Biochemist: The target is a peptidoglycan-binding domain-containing protein from Streptomycetaceae, possibly just one domain of it.

Target sequence: MRPGDGGAEVRALQERLHGQGFTYVSVTGVYDDRTRRGMAQFQSDRGVTGDPGGVYGPATRAAFG

Starting antibody Fv, numbered sequentially along each chain: VH: QVQLQQSAAELARPGASVKMSCKASGYTFTKYLMHWVKQRPGQGLEWIGYINIKKGTAEYNQNFKDKTTLTADKSSSTAYMQLNSLTSEDSAVYYCARRDGERSFAYWGQGTLVTVSA VL: DIVLTQSPASLAVSLGQRATISCRASESIDEDGFNFINWFQQTPGQPPKLLIYGTSNLESGVPARFSGSGSGTDFSLNIHPMEEDDTAMYFCQQDEGFKVTFGGGTKLEIK

Predicted starting complex, target first:
Amino acid sequence: MRPGDGGAEVRALQERLHGQGFTYVSVTGVYDDRTRRGMAQFQSDRGVTGDPGGVYGPATRAAFG
Amino acid sequence: QVQLQQSAAELARPGASVKMSCKASGYTFTKYLMHWVKQRPGQGLEWIGYINIKKGTAEYNQNFKDKTTLTADKSSSTAYMQLNSLTSEDSAVYYCARRDGERSFAYWGQGTLVTVSA
Amino acid sequence: DIVLTQSPASLAVSLGQRATISCRASESIDEDGFNFINWFQQTPGQPPKLLIYGTSNLESGVPARFSGSGSGTDFSLNIHPMEEDDTAMYFCQQDEGFKVTFGGGTKLEIK
């Protein structure tokens, strides 16, 4: 998932980011700028380096477990 | 509750090495990086680096790359920092710290004082 | 790398007055209107304690007399009214990807 994506999967990701302590991420269903920032910050908190910053790819998915 | 409990103060001679510990509890140890920070008396905070517990790999501030070694033991939920070739400049309190989302470094150990004297 | 420069290095403030501590970033840290500067308080013999996160958000349990503001490169921590318990070191902090940067610190004491 990446900036501009939408739908139920994006909403689920946003809920997880919000629950991870990125409360500035709203559950909009659109991979917006707040979602991208929350993702980038999650990646730096957890040491994820296999995906572009702010992009929910395979390495980031693995860190969500 | 998240707790980081650090090992006792160390007294060492120049040229020696010391290894200190940071025991984590109240969260899944392998899910988070463990950061380390140095503070000399009356001075500011210097970021040393972090260890990725899951991968077992460390990243260092360039100023500490030849001074420090970060390791971890997953089975005991304990992170370690070793300081090598000690000098008086290494006399400081060393903290472990964990990030918590937008709050950043919300969790800190109590610090380990290292005193290097001849 | 971003450098955080705090000023002043030392500040003495009378009880009940306003204390203002500045933190300047060497380059803008603004990300789409969000500025992720944090402020920490440290009393002697204790680890740093989070006061403010995301420039202006008050950490739970921190008194409302603490406030943060700023954007771009210029940030401040305000304490009003100054109380005896506020004698401490204060640090600003930010993250740049995986790297962590602290300001040099400001010693605040009662005049």

Structural biologist: The structures and binding effects here may be plausible, but all are computed, not measured.

Biochemist: The first step puts alanine in place of heavy Gly101 and methionine in place of light Phe98. What happens?

Structural biologist: The glycine's backbone hydrogen-bonds to target Asp45, and the phenylalanine lies against target Gln43, Ser44, Gly47 and Thr49. The pair is predicted to bind better and is kept. Ala101 retains the bond and adds contact with target Gly21 and Phe22, while Met98 covers target Ser44, Gly47, Val48 and Thr49. Either could be responsible.

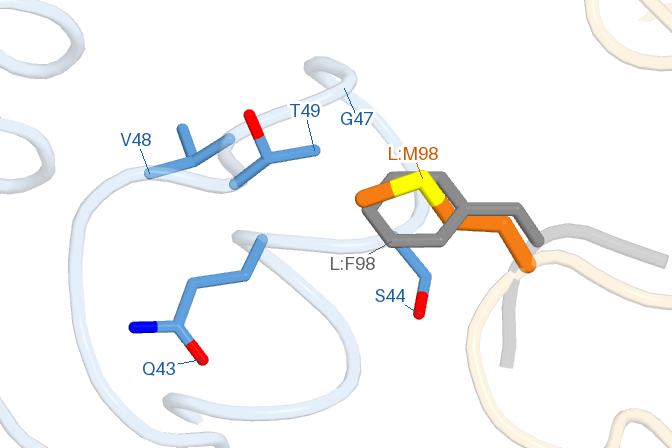
Methionine in place of light Phe98 near target Ser44, Gly47 and Thr49, with the old side chain gray, the new orange and the target blue. The close-ups each come from a single predicted structure, whose polar contacts are dashed; a bond that most other predictions lack is treated as absent in the text.

Biochemist: What about lysines in place of heavy Asp100 and light Asp32, with leucine in place of heavy Ala101?

Structural biologist: Asp100 grazes target Asp45, Asp32 touches the like-charged target Asp33, and Ala101 sits against target Gly21 and Phe22. This version is far less likely to bind, by the model, and has no reliable pose. Leucine may be too bulky, but any of the three could be at fault.

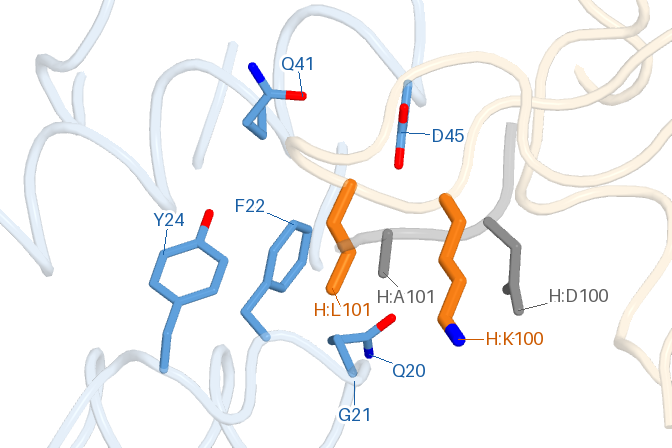
Heavy Lys100 and Leu101 near target Gly21, Phe22 and Asp45.

Biochemist: Glycine in place of heavy Arg99?

Structural biologist: The arginine forms a salt bridge with target Asp45. Without it, predicted binding is far worse and the placement uncertain, suggesting that this charge pair anchors the complex.

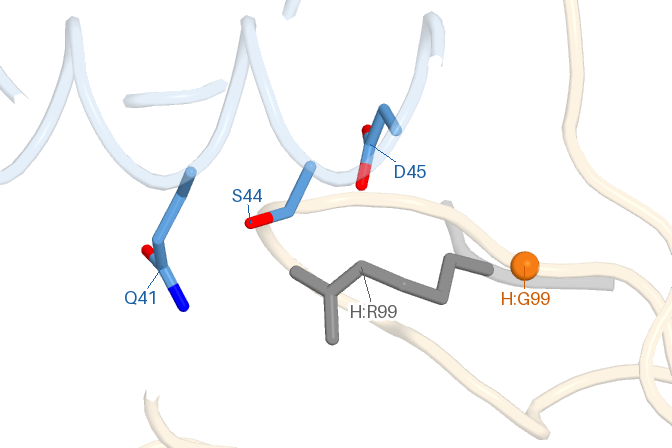
Glycine in place of heavy Arg99, overlaid on the earlier pose, near target Gln41, Ser44 and Asp45.

Biochemist: Arginine in place of heavy Lys31?

Structural biologist: The lysine lies near target Arg46, another positive charge. Predicted binding hardly moves, so lysine stays. Arginine adds contact with Arg46 but presumably keeps the repulsion.

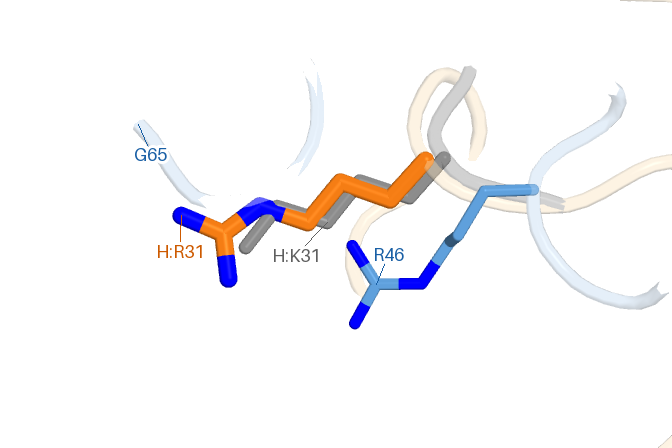
Heavy Arg31 near target Arg46 and Gly65.

Biochemist: And leucine in place of light Met98?

Structural biologist: Methionine spans target Ser44 and Gly47 through Thr49. The variant is about as likely to bind, by the model, and is not kept. Leucine reaches only Ser44, so the wider coverage seems dispensable.

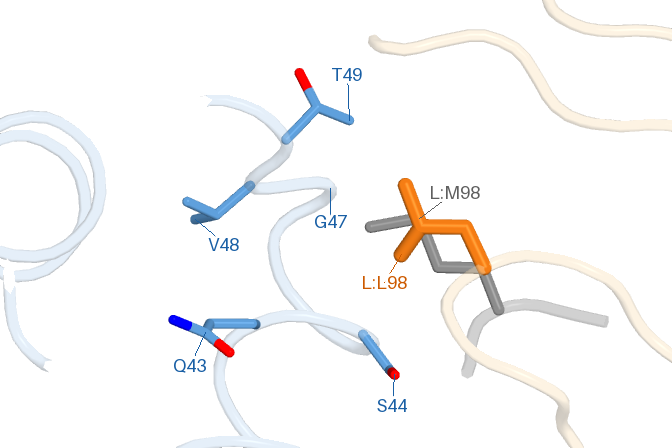
Light Leu98 near target Ser44, Gly47 and Thr49.

Biochemist: Suppose glycine goes back in place of heavy Ala101?

Structural biologist: That removes the methyl group beside target Gly21 and Phe22. The design is predicted to bind far worse. The backbone bond to target Asp45 survives but the packing goes, so alanine appears to matter, by filling a small space or steadying the loop.

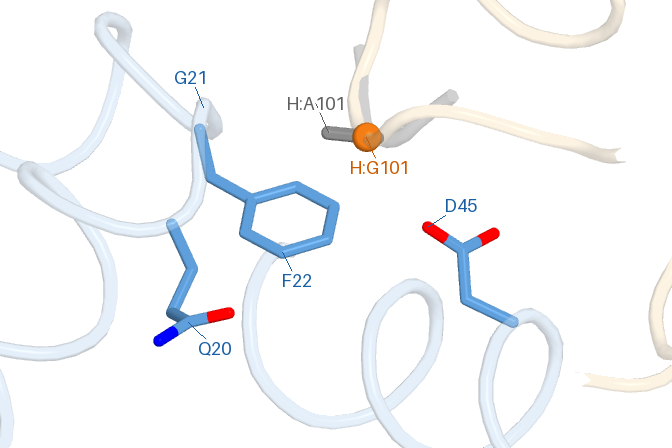
Heavy Gly101 near target Gly21, Phe22 and Asp45.

Biochemist: In the light chain, what of alanine in place of Gly33, leucine in place of Phe34 and asparagine in place of Phe36?

Structural biologist: Gly33 has no stable contact. Both rings touch target Arg37, and Phe34 also meets target Arg36 and Ala40. Predicted binding is about level, so none is adopted. Ala33 now meets Arg37 and Leu34 meets target Tyr24, perhaps offsetting Asn36's loss of contact.

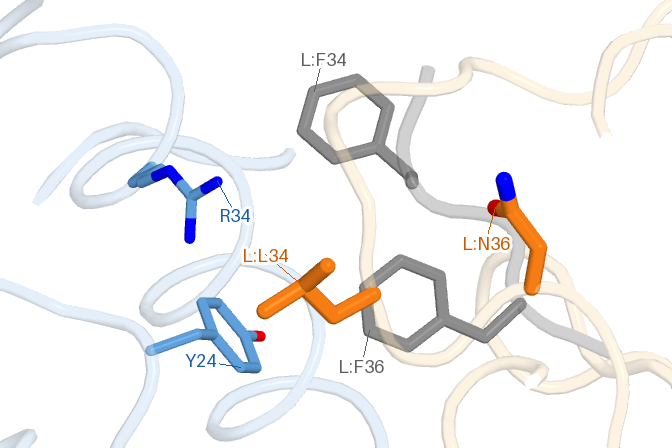
Light Leu34 and Asn36 near target Tyr24 and Arg34, with the old binder overlaid on the new pose.

Biochemist: Now isoleucine in place of heavy Tyr32, with leucines in place of light Phe34 and Asn35?

Structural biologist: Tyr32 rests on target Asp45 and Arg46, Phe34 on target Arg36, Arg37 and Ala40, and Asn35 just brushes Arg37. Together the changes make the design more likely to bind, by the model, and it becomes the best design so far. Leu34 touches target Asp33 and Arg37, with a backbone hydrogen bond to the latter. Ile32 makes little contact and Leu35 none that lasts. The new bond may help, but credit cannot be divided.

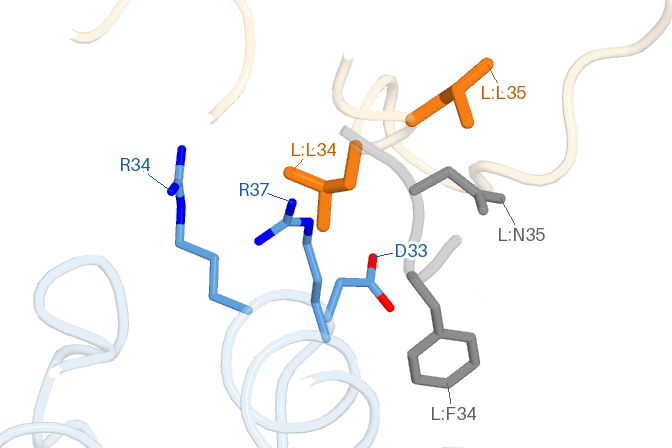
Light Leu34 and Leu35 near target Asp33, Arg34 and Arg37, with the old binder overlaid on the new pose.

Biochemist: Tyrosine in place of light Phe36?

Structural biologist: The phenylalanine lies against target Arg37. Tyrosine is predicted to bind better and carries forward. It keeps that contact, while light Leu34 stops packing there. The contacts do not explain the gain, though a more polar ring may suit an arginine neighbor.

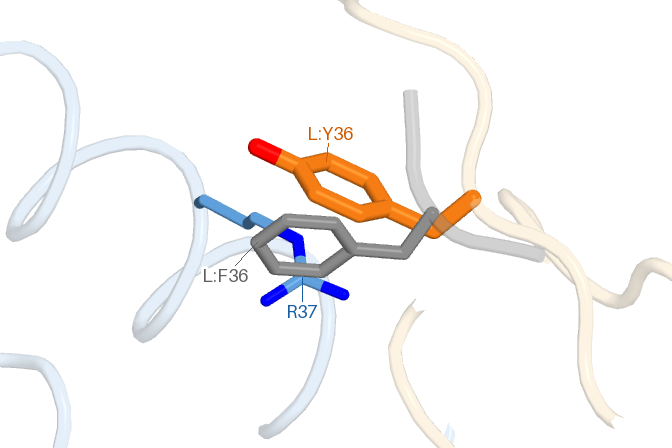
Light Tyr36 beside target Arg37.

Biochemist: Aspartate in place of heavy Lys55?

Structural biologist: The lysine only skims target Gly47 and Thr49. The charge reversal leaves predicted binding much the same and is dropped. Aspartate makes no lasting contact, so this position seems peripheral.

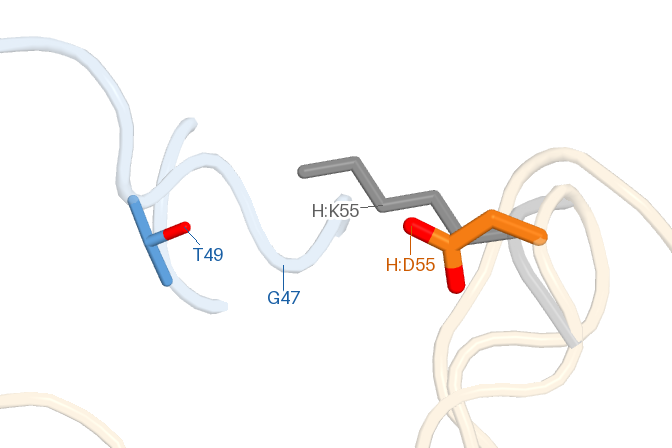
Heavy Asp55 with target Gly47 and Thr49.

Biochemist: How about threonine in place of light Asp32 and tyrosine in place of light Gly54?

Structural biologist: The old residues lightly touch target Arg36 and Arg37, respectively. By the model, the pair is less likely to bind. Thr32 meets target Asp33 and Tyr54 meets target Tyr24, so the added contacts leave the decline unexplained.

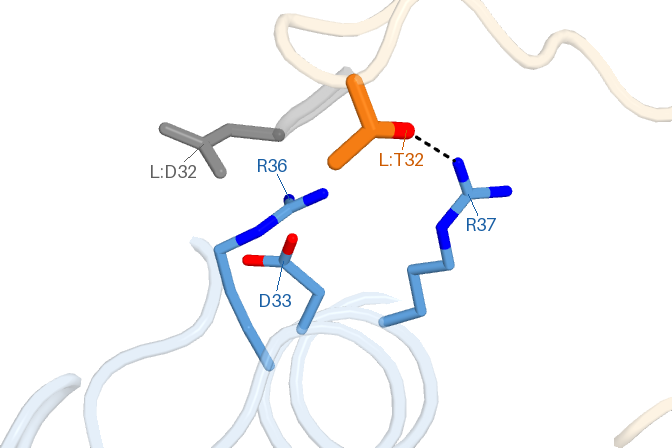
Light Thr32 near target Asp33, Arg36 and Arg37.

Biochemist: Tyrosine back in place of heavy Ile32, with serine in place of light Tyr36?

Structural biologist: Ile32 grazes target Asp45 and Arg46, and Tyr36 leans on target Arg37. The prediction is for worse binding. Tyr32 packs more fully, but serine scarcely reaches Arg37, and heavy Arg99 loses a hydrogen bond to the target Gln41 backbone. Either change could be the cause.

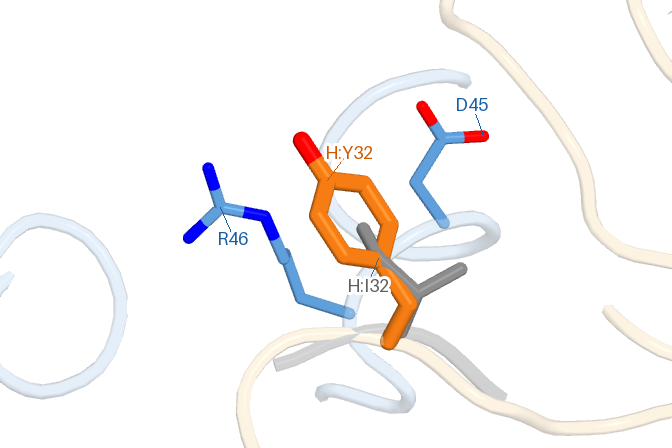
Heavy Tyr32 near target Asp45 and Arg46.

Biochemist: Lysine in place of light Asp32, alone this time?

Structural biologist: Aspartate makes only glancing contact with target Arg36. The design is predicted to bind about equally well, so aspartate remains. Lysine forms a salt bridge with target Asp33, perhaps too exposed to count. This points toward the heavy changes as the trouble in the second step.

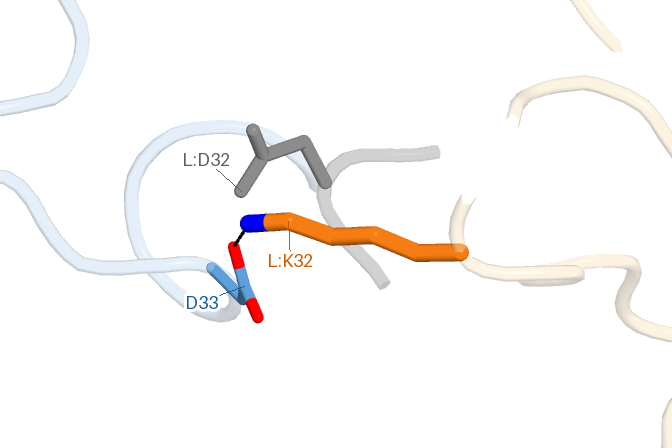
Light Lys32 near target Asp33, with the old binder overlaid on the new pose.

Biochemist: Proline in place of light Met98?

Structural biologist: Methionine now rests on target Ser44 and Gly47. Proline makes binding less likely, by the model. It holds no contact, and heavy Asn52 loses its hydrogen bond to the target Gly47 backbone. Since leucine is tolerated, proline may lack reach or distort the loop.

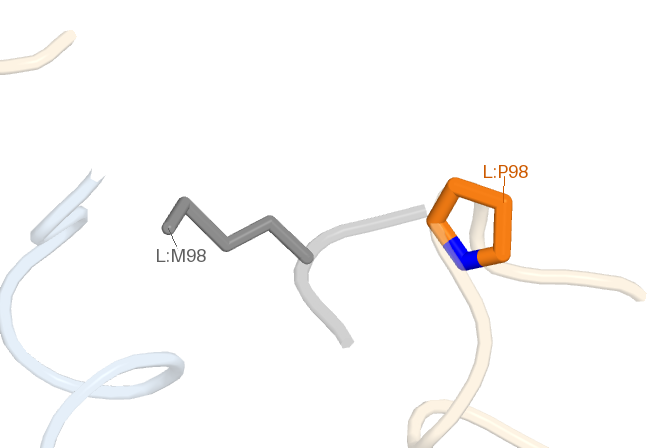
Light Pro98, with the old binder overlaid on the new pose and no target residue within drawing range.

Biochemist: Glycine in place of heavy Leu33 and asparagine in place of light Tyr36?

Structural biologist: Leu33 packs against target Arg46 and Gly47 and bonds backbone to backbone with target Asp45, while Tyr36 contacts target Arg37. Predicted binding is far worse, with no dependable pose. Asn36 was tolerated in another combination, so losing leucine is the likelier cause, though unproven.

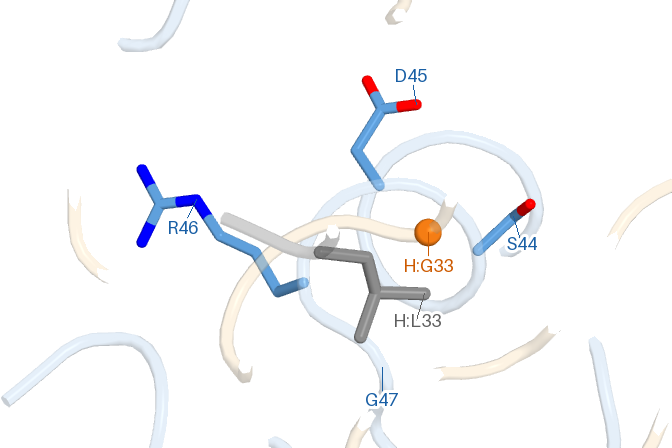
Heavy Gly33 near target Asp45, Arg46 and Gly47.

Biochemist: Aspartate in place of heavy Asn52 and serine in place of heavy Asp100?

Structural biologist: Asn52 hydrogen-bonds to the target Gly47 backbone, and Asp100 grazes target Asp45. The result is far less likely to bind, by the model, and cannot be placed with confidence. Aspartate lacks asparagine's hydrogen-bond donor, but Asp100 might also support its own loop.

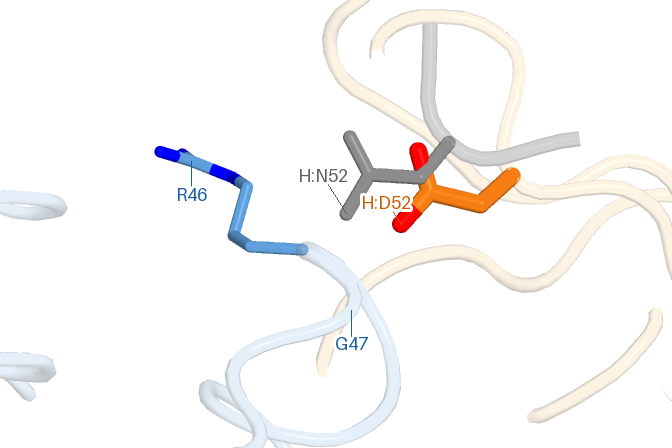
Heavy Asp52 near target Arg46 and Gly47.

Biochemist: Phenylalanine in place of heavy Ile32 and histidine in place of light Tyr36?

Structural biologist: Again, Ile32 brushes target Asp45 and Arg46, and Tyr36 lies on target Arg37. This pair is predicted to bind far worse. Phe32 gains contact, histidine hardly meets Arg37, and heavy Arg99 again loses its bond to target Gln41. A ring at heavy 32 may disturb that anchor, or Tyr36 may be missed.

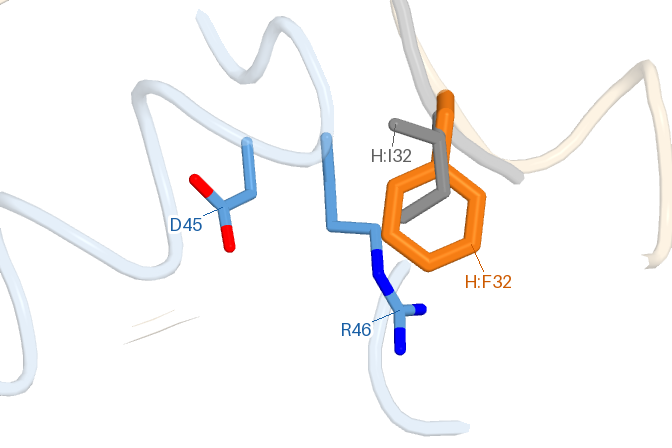
Heavy Phe32 near target Asp45 and Arg46.

Biochemist: Which design is best overall?

Structural biologist: The one from the ninth step, with heavy Ile32 and Ala101 and light Leu34, Leu35, Tyr36 and Met98. It has a confident modelled interface and is predicted to bind far better than the start.

Final sequence: VH: QVQLQQSAAELARPGASVKMSCKASGYTFTKILMHWVKQRPGQGLEWIGYINIKKGTAEYNQNFKDKTTLTADKSSSTAYMQLNSLTSEDSAVYYCARRDAERSFAYWGQGTLVTVSA VL: DIVLTQSPASLAVSLGQRATISCRASESIDEDGLLYINWFQQTPGQPPKLLIYGTSNLESGVPARFSGSGSGTDFSLNIHPMEEDDTAMYFCQQDEGMKVTFGGGTKLEIK

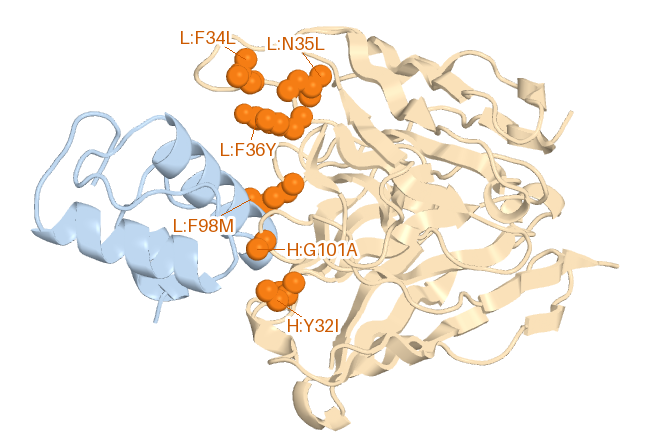
The final complex, with the target pale blue, the binder pale orange and the changed side chains as orange spheres.

Biochemist: So what does this target want?

Structural biologist: The predictions favor a grip centered on target Ser44 through Gly47. Heavy Arg99 supplies a positive charge for target Asp45, heavy Leu33 supplies nonpolar packing, and heavy Asn52 hydrogen-bonds to the target backbone, though those two are never changed alone. Light 98 suits methionine or leucine.

Nearby, heavy Ala101 fits a small side chain against target Gly21 and Phe22, and heavy Glu102, never varied, hydrogen-bonds to target Thr23. Target Arg37 forms a salt bridge with light Glu96 and favors tyrosine over phenylalanine at light 36.

The predictions argue against glycine at heavy 99 or 101 and proline at light 98. Less certainly, they discourage stripping heavy Leu33, replacing heavy Asn52 or Asp100, or pairing a ring at heavy 32 with loss of light Tyr36. Charge reversals at light 32 or heavy 55 bring no predicted gain.